# Design review: an antibody Fv against a Burkholderia helix-turn-helix protein

The target was a helix-turn-helix domain-containing protein from the Burkholderia cepacia complex, possibly a single domain of it.

Target sequence: MSKHHAHTEYFRDGLVVSPSGAELRAIRLSLSLTQPEAAKVVHVDTRTWQKWEGDERGMHPAYLELFLIKTGV

Starting Fv: VH: QVQLVQSGAEVKKPGASVKVSCKAFGYTFTLSVIHWVRQAPGQGLEWVGWIRIREGKTNYAQKFQGRVTMTRDTSISTAYMELSRLRSDDTAVYYCARWPNYFVPTGIWGQGTMVTVSS VL: DIQMTQSPSSVSASVGDRVTIACRASESVDKDLNWYQQRPGKAPQLLIYANNLLQSGVPSRFSGSGSGTDFTLTINSLQPEDFATYYCQQLYETPRTFGGGTKLEIK

Predicted starting complex, target first:
């Protein structure tokens, strides 16, 4: 069983699902974005983004959807 | 299948330029970032820079600023790295690579392009 | 520039052994770290990305862990095909520096 990016699961049944911290980090790194740059895309501060990647706080699916829309994915 | 195919080996004299190509197959090229990495004979890996394909934005290691230019042609799914004012210590295998992204969760490297700079 | 130091520079181990390879950053890189395998005469291949996510097709005997400045690649139950050089790379800031490599020899 391979470990999988959660991107295909984000759109399961038309619903966006909150990523794990590691999954979010992989999405950000695939675009060569720093944490401050990624945070700016969705209008949050860097500390908030860091908490999402660290699994200290869950990223609301609306932020993930906004991020994907604005980065062209 | 997802792959990156690079142009063939080059032999250059000091002061010349080289342009290496990297053609993408099997995925949406515009949704990726292409990294360029080099490896001198018997040595480790050295990051040269990246190009984000969608808008053409680039980011280079400082030691290559002013000598490297990364471009792309989206109509043929091809990225390029041009290195000018070549010196003997630019002799290396040059690789293009992509990381897993949201749509294509496979990281891949090109086969490498040997660039030899000799008098 | 963030310097990445790998240790050991080389290791010799037997099939079935558990091997650990360390990667230390001169400044925190959070978890923005990849691991690569390079077999002799071949291009590098991605093993682990974003610190601990396994690349598709990579055997589960490989794992990555760490945070900040100290990272580890672990190979459980070493196999003959694992003979290679292993590199870490930080992706926290430009330049995206690599470690110096760890050569793994199988006995």
């Amino acid at each position: 069983m391979s470990k999988h990016h959660a991107h295909t699961e984000y759109f399961r049944d038309g619903l966006v699902v909150s990523p794990s911290g590691a999954e979010l980090r992989a999405i950000r790194l695939s675009l060569s974005l720093t944490q401050p740059e990624a945070a700016k895309v969705v209008h949050v501060d860097t500390r908030t983004w860091q908490k999402w990647e660290g699994d200290e706080r869950g990223m609301h699916p609306a932020y993930l959807e906004l991020f994907l829309i604005k980065t062209g994915v | 299948q997802v792959q990156l195919v690079q142009s063939g080996a080059e032999v250059k004299k000091p002061g010349a330029s080289v342009k290496v190509s990297c053609k993408a197959f099997g995925y949406t090229f515009t949704l990726s970032v292409i990294h360029w990495v080099r490896q001198a004979p018997g040595q480790g890996l050295e990051w040269v820079g990246w190009i984000r394909i969608r808008e053409g934005k680039t980011n280079y290691a400082q030691k290559f600023q002013g000598r490297v230019t990364m471009t792309r042609d989206t109509s043929i799914s091809t990225a390029y790295m041009e290195l000018s004012r070549l010196r003997s210590d630019d002799t290396a295998v040059y690789y293009c690579a992509r990381w897993p992204n949201y749509f294509v969760p496979t990281g891949i490297w090109g086969q490498g392009t040997m660039v030899t700079v000799s008098s | 520039d963030i310097q990445m130091t790998q240790s050991p520079s080389s290791v010799s181990a037997s099939v079935g052994d558990r091997v650990t390879i360390a990667c230390r950053a001169s400044e925190s890189v959070d978890k923005d770290l990849n691991w690569y395998q390079q077999r002799p005469g071949k291009a590098p291949q991605l093993l682990i990305y974003a610190n601990n996510l396994l690349q598709s097709g990579v055997p589960s005997r490989f794992s990555g862990s760490g945070s900040g400045t100290d990272f580890t690649l672990t190979i459980n139950s070493l196999q003959p095909e694992d003979f290679a050089t292993y590199y870490c790379q930080q992706l926290y800031e430009t330049p995206r520096t690599f470690g110096g490599g760890t050569k793994l020899e199988i006995k």

The site centred on the target helix running from A22 to L31, the loop after it, and the target's C-terminal end. It offered hydrophobic side chains such as I27 and L29 alongside the charged R25, R28 and E53.

Binder residues are marked HC (heavy chain) or LC (light chain), and numbering is sequential along each chain. All structures and outcomes were computed predictions, with nothing measured in the lab. Each design was made from the incumbent, the best design up to that point.

## 1. LC D32→E

In CDR-L1, LC D32 formed a salt bridge with target R28, lay against L29 and sat near the like-charged E53. Introducing LC D32→E was predicted to lower binding sharply. No reliable complex emerged, and the start remained the incumbent. Glutamate keeps the charge but adds a methylene, so the fit here probably depended on side-chain length.

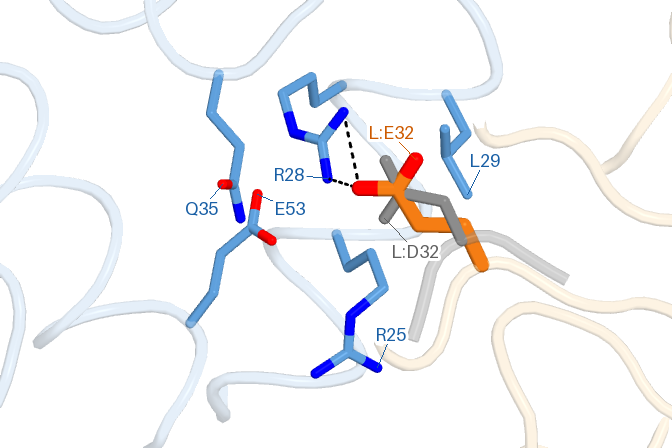
LC D32→E beside target R28, L29 and E53, with the old side chain gray, the new one orange and target residues blue. Throughout, dashed lines are the polar contacts of just the one model drawn; the text counts only contacts that most of the models share.

## 2. HC N101→V

HC N101, in CDR-H3, only grazed target S30. With valine in place, the binder appeared in the model to fall far short of the incumbent. It could not be placed with confidence and was dropped. A branched side chain with no hydrogen-bonding group may have suited neither the loop's shape nor the nearby serine.

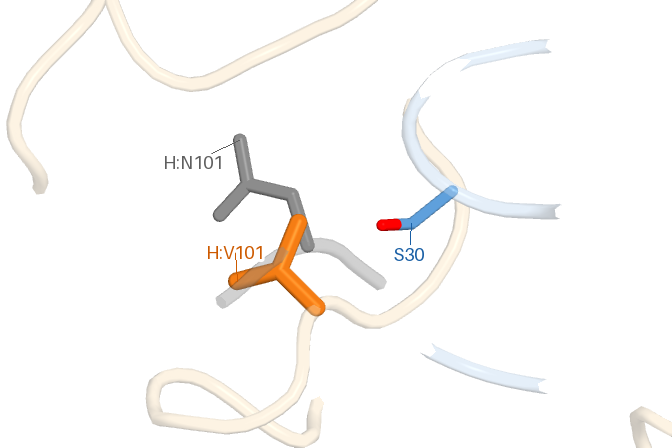
HC N101→V next to target S30.

## 3. LC L91→P

LC L91, in CDR-L3, made marginal contact with target L29. Against the target, the proline form was predicted to perform far worse than the incumbent. Its pose was uncertain, and leucine stayed. So faint a contact hardly explained the loss, but proline removes a backbone NH and may have distorted the loop.

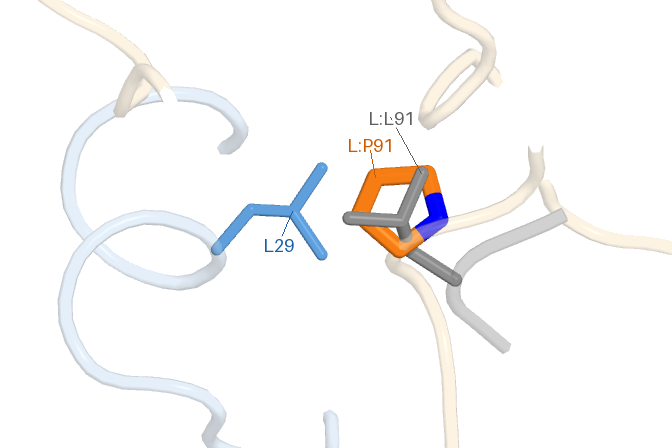
LC L91→P near target L29, laid onto the earlier design's pose.

## 4. HC Y102→D/V104→Y/P105→S and LC K31→D

In CDR-H3, HC Y102 hydrogen-bonded with target H7 and nestled among H7, Y10, F11, I27, L68 and V73, while HC V104 and P105 had no steady contacts. LC K31, in CDR-L1, rested on the like-charged target R25.

Given these mutations, the model expected greatly diminished binding. The design had no dependable pose and was discarded. Putting a charge into a largely hydrophobic patch may have outweighed any relief of repulsion at target R25, though no mutation was isolated.

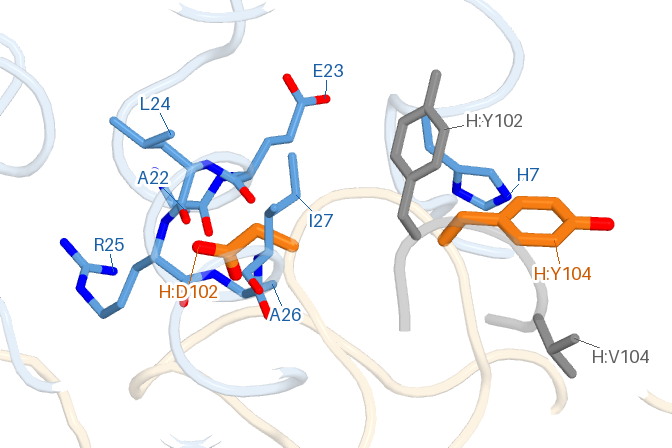
HC Y102→D/V104→Y near target H7 and A22 to I27, laid onto the earlier design's pose.

## 5. HC R52→F/P100→Y and LC Y49→S/L53→N

HC R52 (CDR-H2) hydrogen-bonded to the backbone of target L31, and HC P100 (CDR-H3) brushed target A26 and S30. LC Y49 (framework) covered target A26, and LC L53 (CDR-L2) covered target A22.

Introducing the set was predicted to weaken binding severely. No convincing complex formed, and the incumbent stood. Phenylalanine cannot make arginine's hydrogen bond, and small polar residues offer alanines less packing surface, but the blame could not be divided.

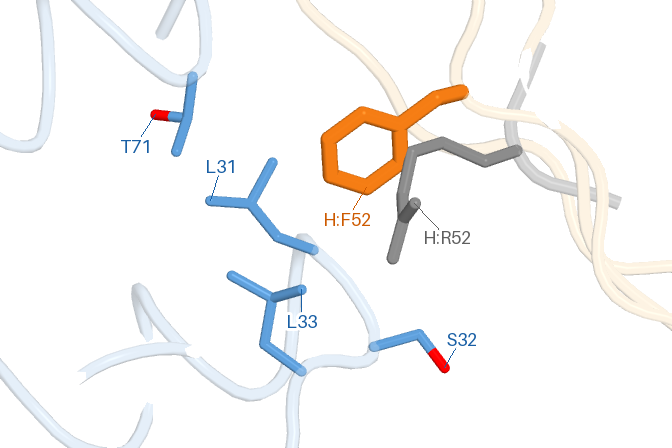
HC R52→F with target L31, S32, L33 and T71.

## 6. HC L31→S

HC L31, in CDR-H1, just reached target G72. With serine in place, the modelled binder appeared to outbind the incumbent by a wide margin, and it became the new incumbent.

HC S31 settled against target V73, and the pose shifted. HC R52 gained a hydrogen bond to the backbone of target S32, while HC N101 met target I27 and hydrogen-bonded to S30. HC Y102 lost its packing against target H7 and Y10, and the bond from its own backbone to H7. The smaller residue probably let the heavy chain seat better beside the target's C-terminus.

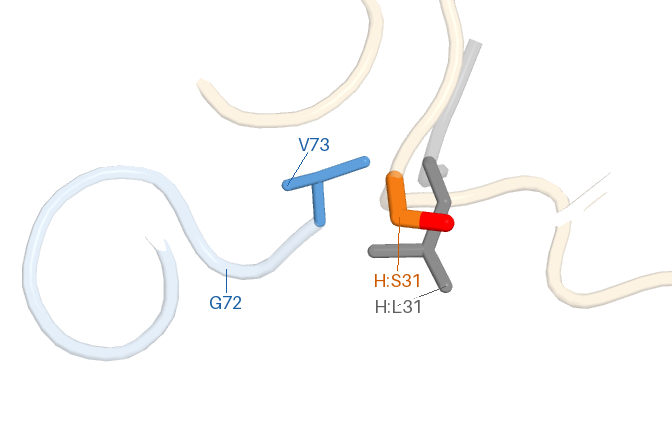
HC L31→S beside target G72 and V73.

## 7. HC P100→I

HC P100 still touched target A26 and S30 only lightly. Against the target, the isoleucine form was computed to perform far worse than the incumbent. It lacked a trustworthy pose and was set aside. Proline's ring may have held CDR-H3 in shape, a reading also consistent with design 5.

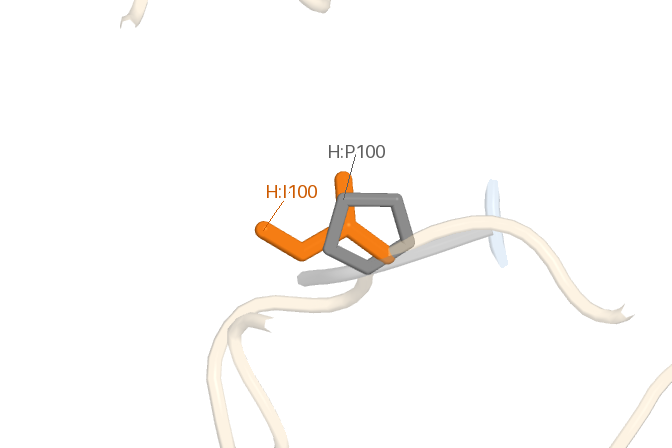
HC P100→I, with no target residue close enough to be drawn.

## 8. HC R54→D/F103→E and LC D30→S/A50→L

HC R54 (CDR-H2) lay on target T71 and hydrogen-bonded to its backbone. HC F103 (CDR-H3) sat against target I27, L64 and L68. LC D30 (CDR-L1) hydrogen-bonded to target Q35, and LC A50 (CDR-L2) fitted against target R25 and A26.

Given these mutations, the model expected much weaker binding. No pose was reliable, and none of them was kept. Glutamate on a hydrophobic patch and leucine crowding the helix were both plausible causes, neither tested alone.

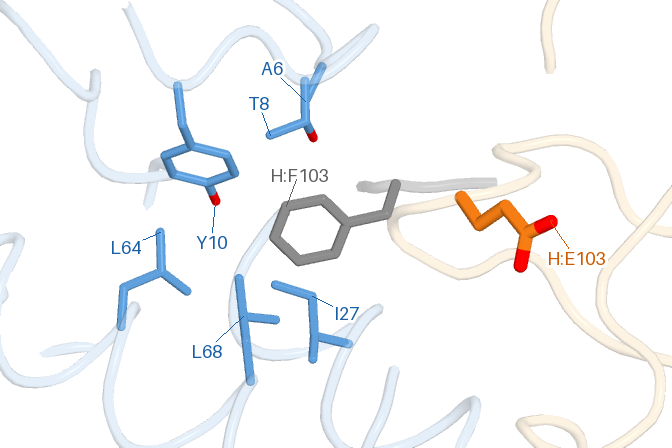
HC F103→E near target I27, L64 and L68, laid onto the earlier design's pose.

## 9. LC N52→D

LC N52, in CDR-L2, skimmed target A22. Introducing aspartate was predicted to leave binding essentially intact, and the incumbent was retained. The new residue made the same slight contact, while HC Y102 regained packing with target Y10. This peripheral position seemed indifferent to the added charge.

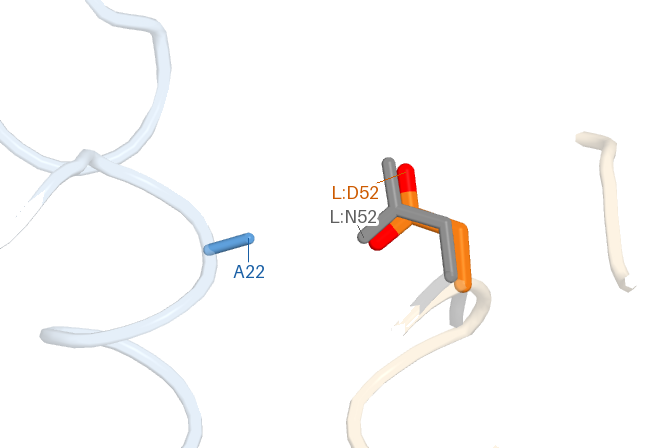
LC N52→D next to target A22.

## 10. HC W99→N

Despite its bulk, HC W99 in CDR-H3 made only glancing contact with target L29 and S30. With asparagine in place, the binder was predicted to outbind the incumbent, and the mutation was carried forward. HC N99 touched the same residues just as lightly, so contacts did not explain the gain. A smaller side chain may have eased crowding at the loop's base.

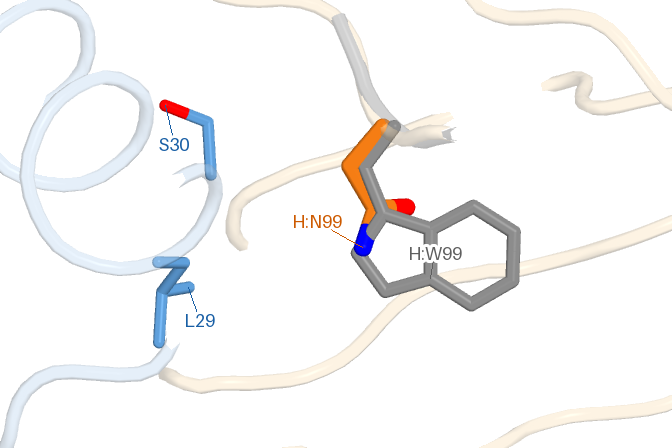
HC W99→N beside target L29 and S30.

## 11. HC V104→S and LC D30→N/N52→V/R96→Y

HC V104 had no steady target contact. LC D30 hydrogen-bonded to target Q35 but lay near the like-charged E53. LC N52 grazed target A22, and LC R96, in CDR-L3, grazed target S32.

Against the target, this form performed better in prediction than the incumbent and replaced it. LC N30 kept only a faint contact with target Q35. HC S104, LC V52 and LC Y96 were as little engaged as their predecessors, and HC V33 lost its packing with target S32. Removing repulsion from target E53 might have repaid the lost hydrogen bond, but no single mutation could be credited.

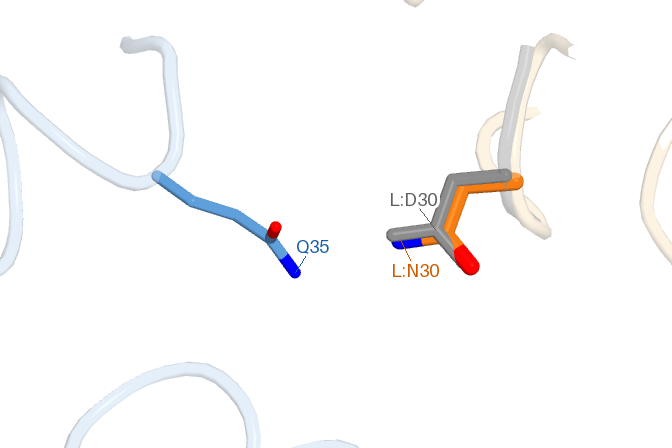
LC D30→N next to target Q35.

## 12. LC L53→Y

LC L53 rested on target A22 and E23 at the start of the helix. Given tyrosine, the model expected sharply diminished binding. It found no credible pose, and leucine was kept. The longer, rigid ring was probably too large for the space.

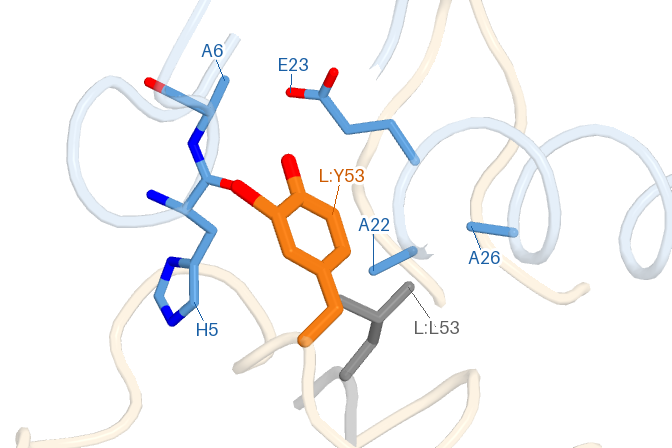
LC L53→Y with target A22, E23 and A26.

## 13. LC D32→Y

LC D32 still paired with target R28 and lay against L29, close to E53. Introducing tyrosine was predicted to lower binding steeply. The complex was poorly defined, and the mutation was rejected. Tyrosine cannot form the salt bridge, and together with design 1 this suggested a need for a side chain both short and acidic.

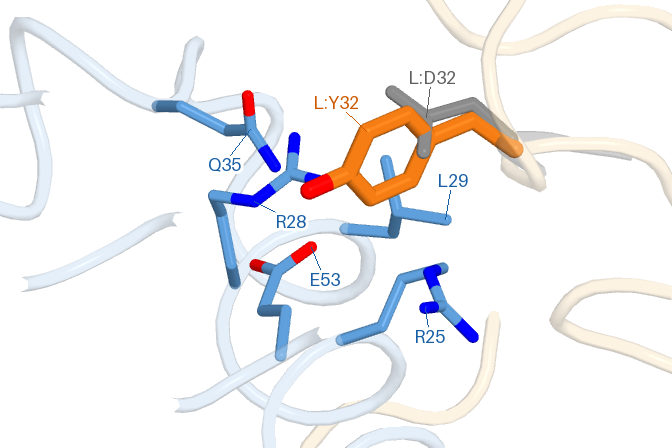
LC D32→Y near target R28, L29 and E53, laid onto the earlier design's pose.

## 14. HC F103→Y

HC F103 occupied the patch formed by target I27, L64 and L68. With tyrosine in place, the modelled binder appeared roughly to match the incumbent, which stayed.

HC Y103 lay against target V73 instead. HC Y102 picked up target L68 and HC R54 picked up target G72, while HC N101 lost its packing with target I27 and S30 and its hydrogen bond to S30. The hydroxyl may have steered the ring off the patch, with gains and losses about cancelling.

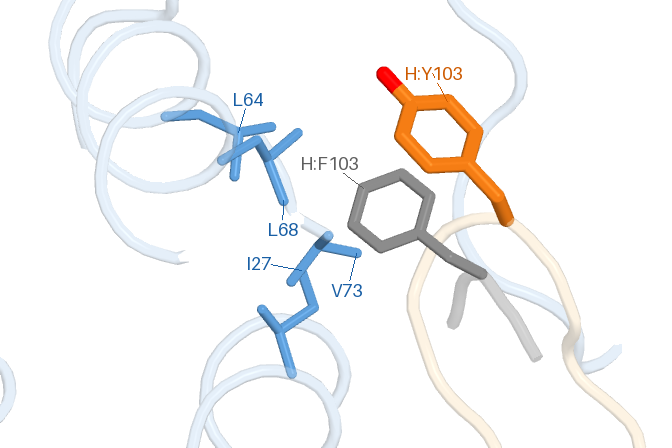
HC F103→Y with target I27, L64, L68 and V73.

## 15. LC L53→Q

In the incumbent, LC L53 contacted both target A22 and E23. Against the target, the glutamine form was predicted to perform worse than the incumbent and was not adopted. LC Q53 packed only against target A22, although HC H35 gained a hydrogen bond to target S32. Glutamine probably fitted more easily than tyrosine but lacked leucine's compact hydrophobic surface.

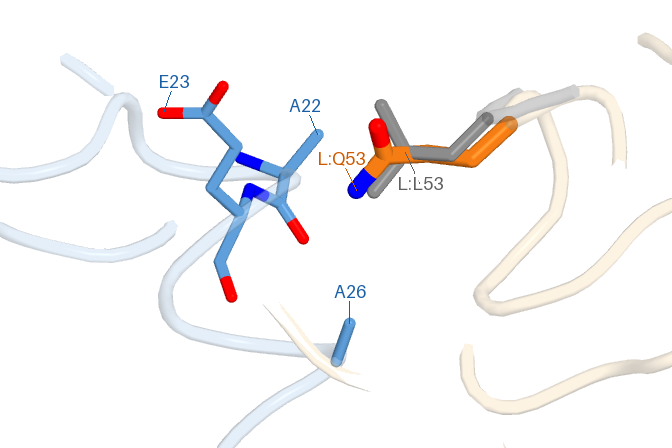
LC L53→Q with target A22, E23 and A26.

## The best design and what the target favored

Design 11 was the best overall, with predicted binding far above the start and a confidently modelled interface. It carried HC L31→S/W99→N/V104→S and LC D30→N/N52→V/R96→Y.

Final Fv: VH: QVQLVQSGAEVKKPGASVKVSCKAFGYTFTSSVIHWVRQAPGQGLEWVGWIRIREGKTNYAQKFQGRVTMTRDTSISTAYMELSRLRSDDTAVYYCARNPNYFSPTGIWGQGTMVTVSS VL: DIQMTQSPSSVSASVGDRVTIACRASESVNKDLNWYQQRPGKAPQLLIYANVLLQSGVPSRFSGSGSGTDFTLTINSLQPEDFATYYCQQLYETPYTFGGGTKLEIK

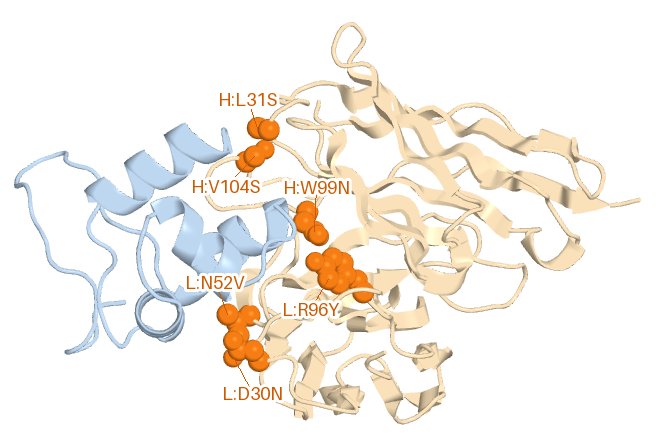
The final complex, with the target pale blue, the binder pale orange and side chains that differ from the start as orange spheres.

On the light chain, the predictions favored a short acid at LC 32 facing target R28 and a medium-sized aliphatic residue at LC 53 over target A22 and E23. LC Y49 and A50 lined the same helix, though neither was varied alone.

On the heavy chain, they favored a small residue at HC 31 beside the target's C-terminus, asparagine over tryptophan at HC 99, proline at HC 100, and asparagine at HC 101 to hydrogen-bond with target S30. Aromatic rings at HC 102 and 103 covered the hydrophobic surface around target I27, with either phenylalanine or tyrosine acceptable at HC 103. HC R52 and R54, also never varied alone, donated hydrogen bonds to the target backbone at L31, S32, K70 and T71.

The predictions argued against lengthening LC 32, bulky or polar residues at LC 53, proline at LC 91 and β-branched residues at HC 100 or 101. Less certainly, they also disfavored acids in place of the rings at HC 102 and 103.